Designing a minibinder against adenosylmethionine decarboxylase proenzyme

The site on the adenosylmethionine decarboxylase proenzyme from Magnetococcaceae posed a mixed chemical problem. Aromatic rings from a helix and a neighbouring strand lay among amides and charged side chains, so a binder had to cover greasy surface without leaving polar groups stripped of water and unpartnered. All structures and binding effects described here were computed, not measured.

Target sequence: MKIQQLIVDAYRCRGPLDDADLLIHSMTQAADLVGAQRVGEAQLRYVPHGVTAVLFLAESHILISTWPEHALAMVDVLLCNPQMNPYQAWQVMAQLLKPQGEVRFHEHIREIGAMPAQEKPFA

Starting binder, 83 residues: SAEEIVKKYQNGEITLSEFEVLMMSIIWDIRQEMSSDETDEEELKELKKELLSVLDALIEIAKKEGANDLLEMVEEIKREVEN

Modelled complex:
């Protein structure tokens, strides 16, 4: 089975990077837009600032880590359904995060299956 | 459409960041349709033509704006499509 992943680094964000509840709400809106089913959430608030939050989806997730001191947001959109466009999910989150600088995208297609045989240790 | 998004950017109606994500969203959708088992040879030919047109439009603006990381990514996608 193929899993589609979009990694986003968003620079010079002017949105509320230290507000975990708003970040989770935005991730929920992104999931709703692409038709992903939400199953749970978790968050960690860092001292003095910064958030890591995850929205658990059926067989996937949306995750954000923020560094307010750098105006930086790092987003991970992992979607198992090829009909779910991860850029549309990001677009919803971008409305909250308001990046004013560069936004870098990294695309990955990952396969669920047996790992290739590894070279034996001590051989 | 990609043409409409380009016009909105050129008219100052959307930011560079908004333009980039909208264009990447279109590129993603075309690439997924090209990968579908339901896409026949004639449809694939037309989708490839559309994809290259959208990629070229994005490349032109990325060069003008100095968006070098995006440019590298989009040029790699274009190379994969042409091969």
């Amino acid at each position: 089975m193929k899993i589609q992943q979009l990694i986003v680094d968003a620079y010079r964000c002017r949105g509320p990077l230290d507000d975990a509840d708003l970040l989770i709400h935005s991730m929920t809106q992104a999931a709703d837009l692409v038709g992903a089913q939400r199953v749970g959430e978790a968050q960690l608030r860092y001292v003095p600032h910064g958030v890591t939050a995850v929205l658990f989806l059926a067989e996937s997730h949306i995750l954000i880590s923020t560094w307010p001191e750098h105006a930086l947001a790092m987003v991970d959109v992992l979607l198992c359904n090829p009909q779910m466009n991860p850029y549309q999910a990001w677009q919803v989150m971008a409305q909250l995060l308001k990046p004013q600088g560069e936004v870098r995208f990294h695309e990955h297609i990952r396969e669920i299956g047996a790992m290739p045989a590894q070279e034996k240790p001590f051989a | 459409s990609a043409e409409e998004i380009v016009k909105k950017y050129q008219n100052g109606e959307i930011t560079l960041s908004e333009f980039e994500v909208l264009m990447m969203s279109i590129i993603w959708d075309i690439r997924q349709e090209m990968s579908s088992d339901e896409t026949d040879e004639e449809e694939l030919k037309e989708l490839k033509k559309e994809l290259l047109s959208v990629l070229d439009a994005l490349i032109e603006i990325a060069k003008k704006e100095g968006a070098n990381d995006l440019l590298e990514m989009v040029e790699e996608i274009k190379r994969e499509v042409e091969n």

The starting design faced the target with its second and fourth helices. Each step made one substitution in the incumbent, the best binder up to that point.

Step 1 was S25D. In the binder's second helix, S25 had hydrogen bonds to target N85, involving both backbone and side chain. Predicted affinity fell sharply. Aspartate kept those bonds, while binder M73 lost contact with target E107. The local contacts did not explain so large a drop, though partly burying a charge may have been costly.

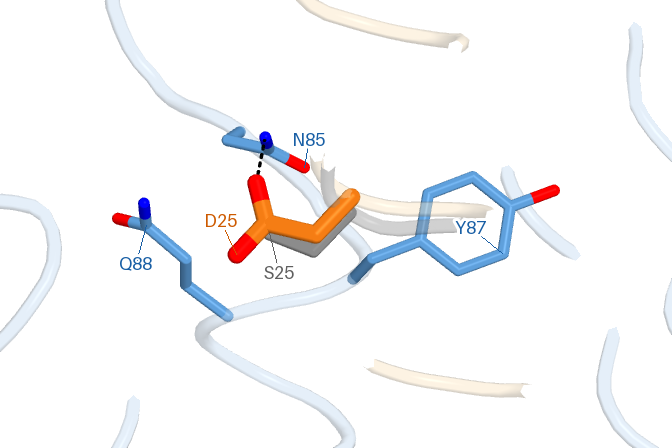
S25D beside target N85, Y87 and Q88, with the old side chain gray, the new one orange and target residues blue. Here and below, any dashes link polar atoms that lie close in one sampled model; a bond that most other predictions lack is treated as absent in the text.

Step 2, A67R, changed a loop alanine that had no lasting contact with the target. The variant was predicted to bind better and became the incumbent. Arginine lay against target E102, formed a salt bridge with it and hydrogen-bonded to the backbone of V103. Its reach and positive charge probably suited this acidic spot, enough to offset the loss of a salt bridge between binder D69 and target R104.

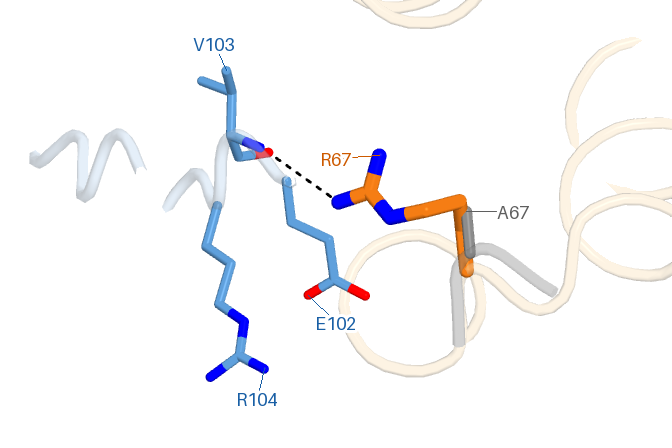
A67R with target E102, V103 and R104.

In step 3, M73V replaced a fourth-helix methionine that rested against target F105 and E107. It was predicted to bind much more weakly. Valine only grazed F105 and no longer met E107, suggesting that it was too short to span the gap.

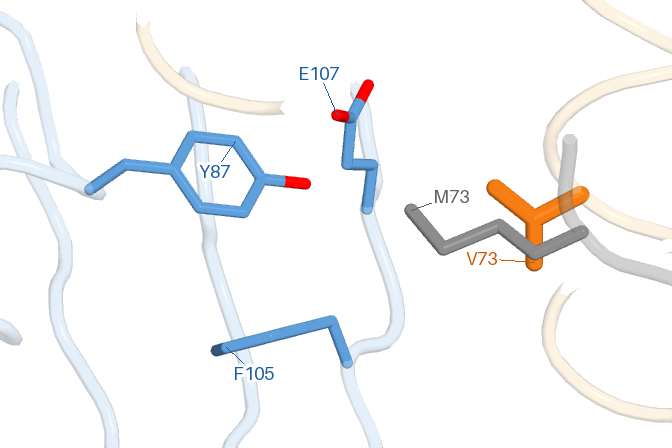
M73V with target Y87, F105 and E107.

Step 4 tested V21Y in the second helix, where valine nestled among target Y87, W90, Q91 and F105. The variant came out behind in the prediction. Tyrosine kept the other contacts but lost Y87, and binder W28 traded target E107 for P82 and M84. The large ring probably fitted this aromatic cluster less well than compact valine and shifted the interface.

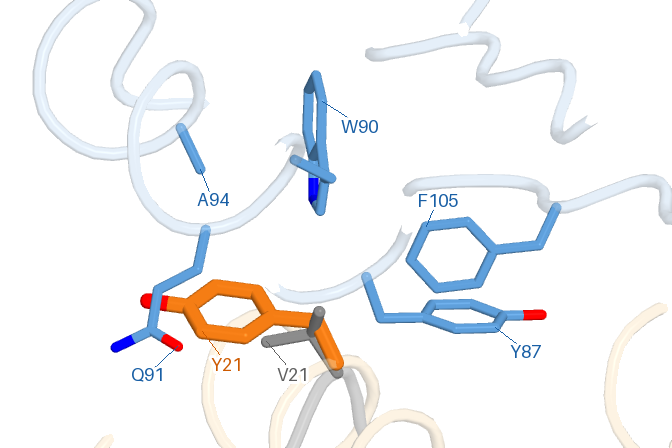
V21Y among target Y87, W90, Q91, A94 and F105.

Step 5, M73R, put arginine in place of the methionine touching target F105 and E107. This was predicted to be severely damaging. Arginine reached F105 but formed no salt bridge with E107. Binder E20 gained contact with F105, while V21 came away from target Y87 and R67 no longer lay against target E102. Length alone was apparently insufficient, and the bulky charged tip may have disturbed the surrounding fit.

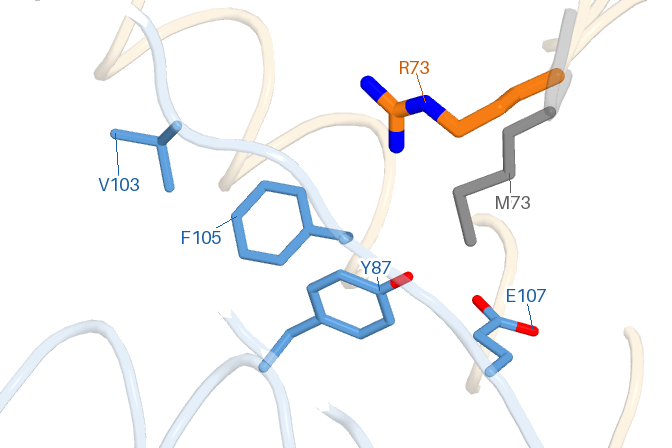
M73R with target Y87, V103, F105 and E107.

Step 6 reversed a charge in the third helix with E60K, at a glutamate that made no regular target contact. The substitution was predicted to be tolerated, with binding about unchanged, and the incumbent stayed. Lysine also stood clear of the target, which probably explained why the charge mattered so little.

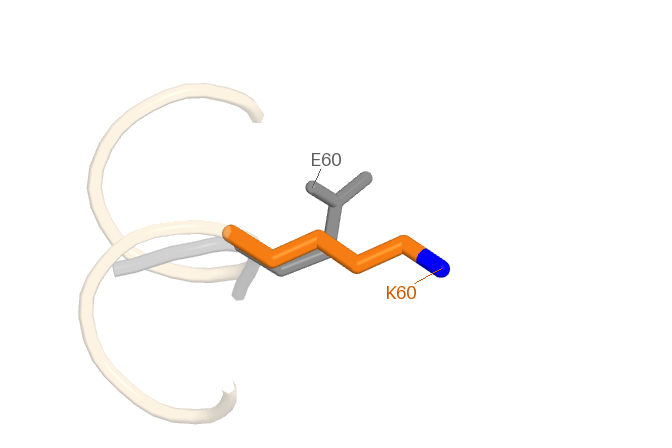
E60K, with no target residue near enough to be drawn.

Step 7 was R31F, at a second-helix arginine that formed a salt bridge with target E107. The variant was predicted to bind far worse. It could not be placed on the target with confidence, so its contacts were unknown. Phenylalanine has no charge to offer a glutamate, making loss of the ion pair a plausible cause.

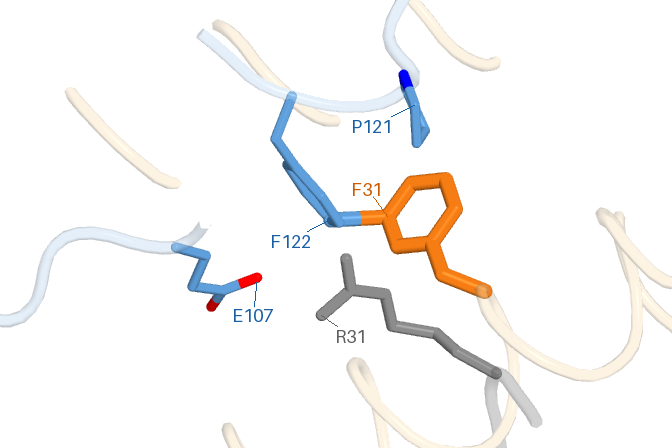
R31F with target E107, P121 and F122.

In step 8, M73H set an imidazole ring where methionine had met target F105 and E107. Predicted affinity dropped steeply. Histidine made only glancing contact with Y87, F105 and E107. A rigid, polar ring probably could not follow this surface as the flexible methionine chain did.

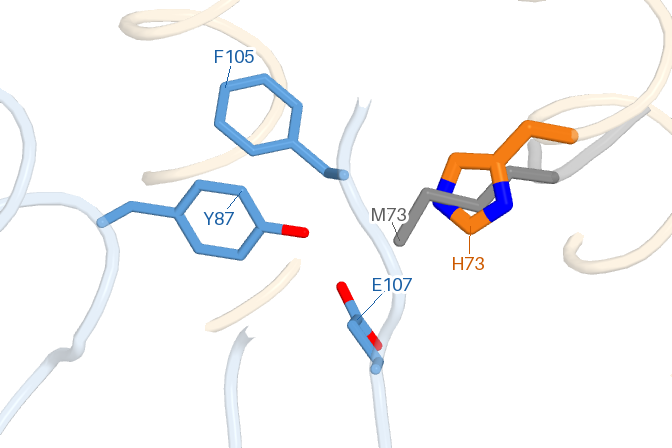
M73H near target Y87, F105 and E107.

Step 9, D29L, exchanged a second-helix aspartate that hydrogen-bonded to target N85. It came out far behind in the prediction. Leucine, roughly similar in size but nonpolar, merely brushed N85. The target amide had lost a hydrogen-bond partner, the likely source of the penalty.

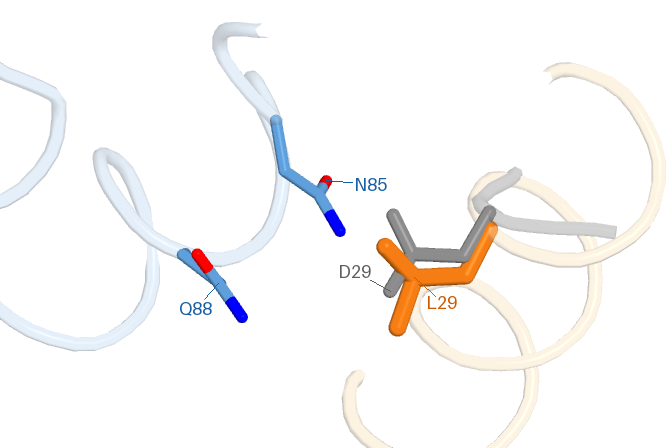
D29L with target N85 and Q88.

Step 10 tried S25N, giving an amide to the position whose serine bonded to target N85. The variant was predicted to bind much more weakly. Yet asparagine kept the N85 bonds, touched Y87 and added hydrogen bonds to Q91 and the backbone of Q88. These contacts did not account for the outcome. Since neutral asparagine fared badly just as aspartate had, size seemed a likelier shared cause than charge.

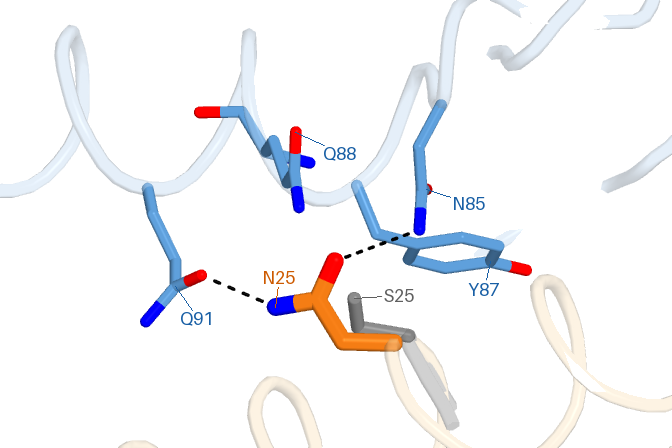
S25N with target N85, Y87, Q88 and Q91.

In step 11, D29A trimmed the aspartate bonded to target N85 down to a methyl group. Predicted affinity fell a long way. Alanine made no hydrogen bond and scarcely reached N85. With small and large nonpolar replacements behaving alike, the missing polar partner was a better explanation than crowding.

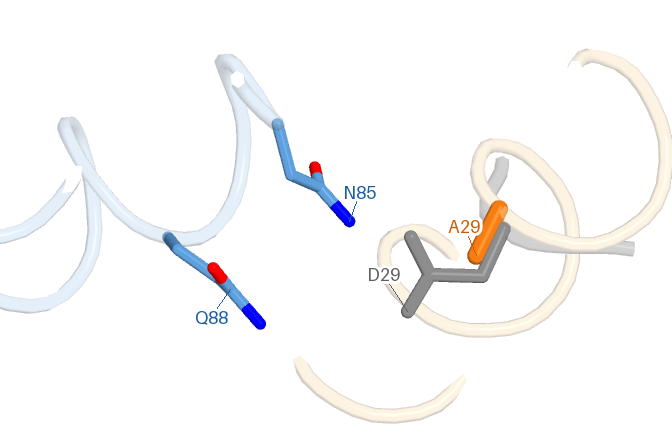
D29A with target N85 and Q88.

Step 12, S25R, swapped the serine hydrogen-bonded to target N85 for a long, positive side chain. This was predicted to be highly damaging. Arginine retained only the backbone bond to N85, while lying along Y87 and Q88 and bonding to Q91. Negative, neutral and positive replacements had now all lost ground, and all were larger than serine, pointing to limited room here.

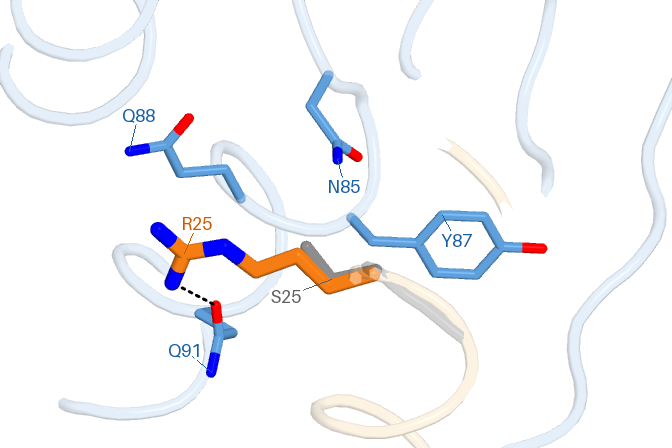
S25R with target N85, Y87, Q88 and Q91.

Step 13 was R31E, which reversed the charge of the arginine paired with target E107. The variant was predicted to bind much worse. The new glutamate sat close to E107, and binder M73 lost its contact with that same residue. Attraction had presumably turned into repulsion, loosening the neighbouring fit too.

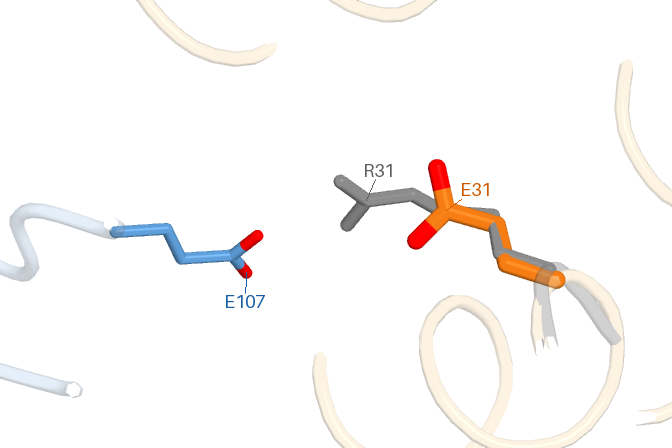
R31E with target E107.

Step 14, M73I, offered a branched hydrophobic residue in place of the methionine against target F105 and E107. It came out well behind in the prediction, another large loss. Isoleucine touched F105 but not E107. Binder V21 lost target Y87, and R67 lost its close contact and salt bridge with target E102, which binder D69 now touched. Hydrophobicity alone seemed inadequate; all the replacements tried here were consistent with a need for methionine's slender, uncharged reach.

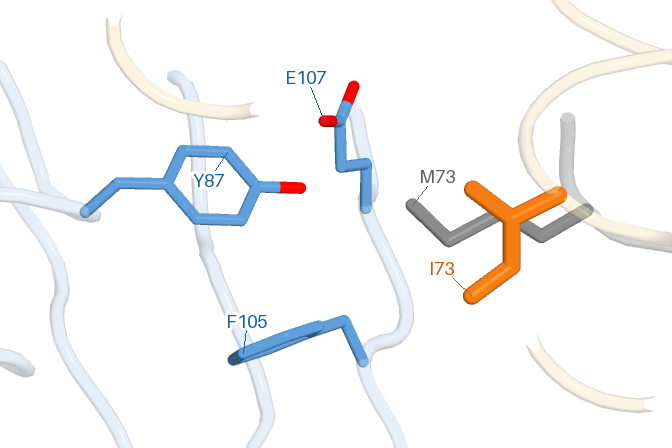
M73I with target Y87, F105 and E107.

In step 15, R31M replaced the arginine bridging to target E107 with a flexible, neutral chain. Predicted affinity was far lower. The modelled placement was too uncertain for contacts to be read. Methionine kept much of arginine's length, so this result, alongside phenylalanine and glutamate, suggested that the positive end group was what counted.

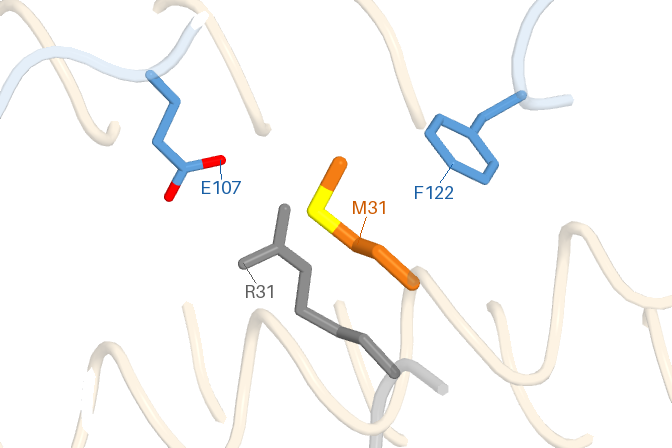
R31M with target E107 and F122.

Step 16 tested D69H in the fourth helix. The aspartate leaned against target R104 and lay near the like charge of target E102. The variant was predicted to bind more tightly and became the incumbent, with A67R retained. Histidine kept the R104 contact and added a hydrogen bond to the backbone of F105, although binder R67 lost its salt bridge with E102. Relief of repulsion and the new bond to the strand probably both helped, but their contributions could not be separated.

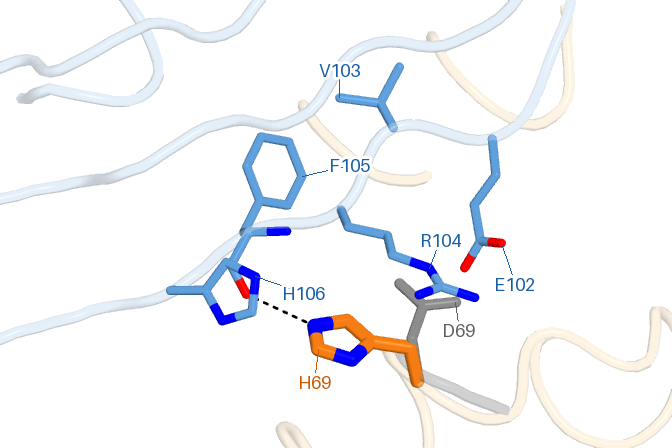
D69H along target E102, V103, R104, F105 and H106.

Step 17 was W28Y. This second-helix tryptophan hydrogen-bonded to target Q4 and spread across Q4, P82, M84, N85, P86 and Y87. Predicted affinity was essentially unchanged, and the incumbent stayed. Tyrosine still covered Q4, N85, P86 and Y87 and bonded to the backbone of P82, while the bonds to Q4 from this position and from binder Q32 disappeared. The smaller ring apparently preserved enough coverage, with its new bond perhaps offsetting the losses.

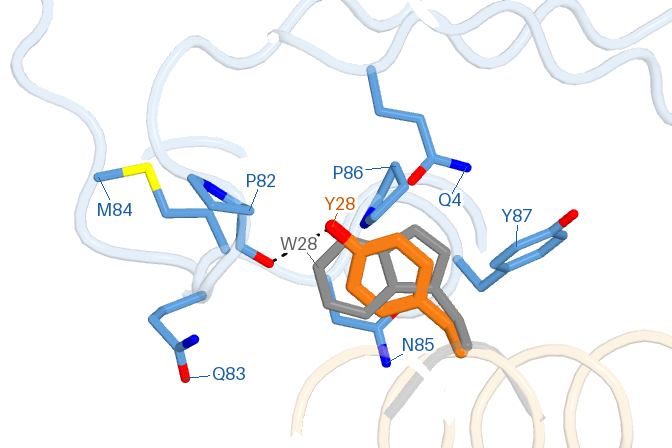
W28Y with target Q4 and the stretch from P82 to Y87.

The best design overall carried A67R+D69H. It was predicted to bind far better than the starting design, and its interface was modelled with confidence.

Final binder: SAEEIVKKYQNGEITLSEFEVLMMSIIWDIRQEMSSDETDEEELKELKKELLSVLDALIEIAKKEGRNHLLEMVEEIKREVEN

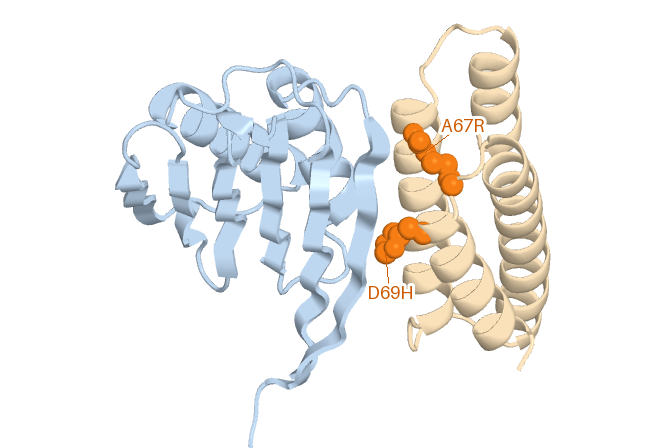
The final complex, with the target pale blue, the binder pale orange and side chains that differ from the start shown as orange spheres.

Taken together, the predictions favored a closely fitted nonpolar centre with specific polar partners around it. Against the aromatic patch around target Y87 and F105, they preferred compact valine to tyrosine at binder position 21, and methionine to branched, ring-bearing or charged residues at 73. Binder M24 also touched this patch but was never varied. Position 28 accepted either tryptophan or tyrosine across the target's Q4 and P86 region.

Target N85 was best served by a small serine at binder position 25 and a hydrogen-bonding aspartate at 29, and target E107 by a positive arginine at 31. Along the strand from target E102 to F105, the predictions favored arginine at binder position 67 and histidine at 69, where it could bond to the backbone. They argued against enlarging position 25, even for extra contacts, against nonpolar residues at 29 or 31, and against placing an acidic side chain close to target E102 or E107.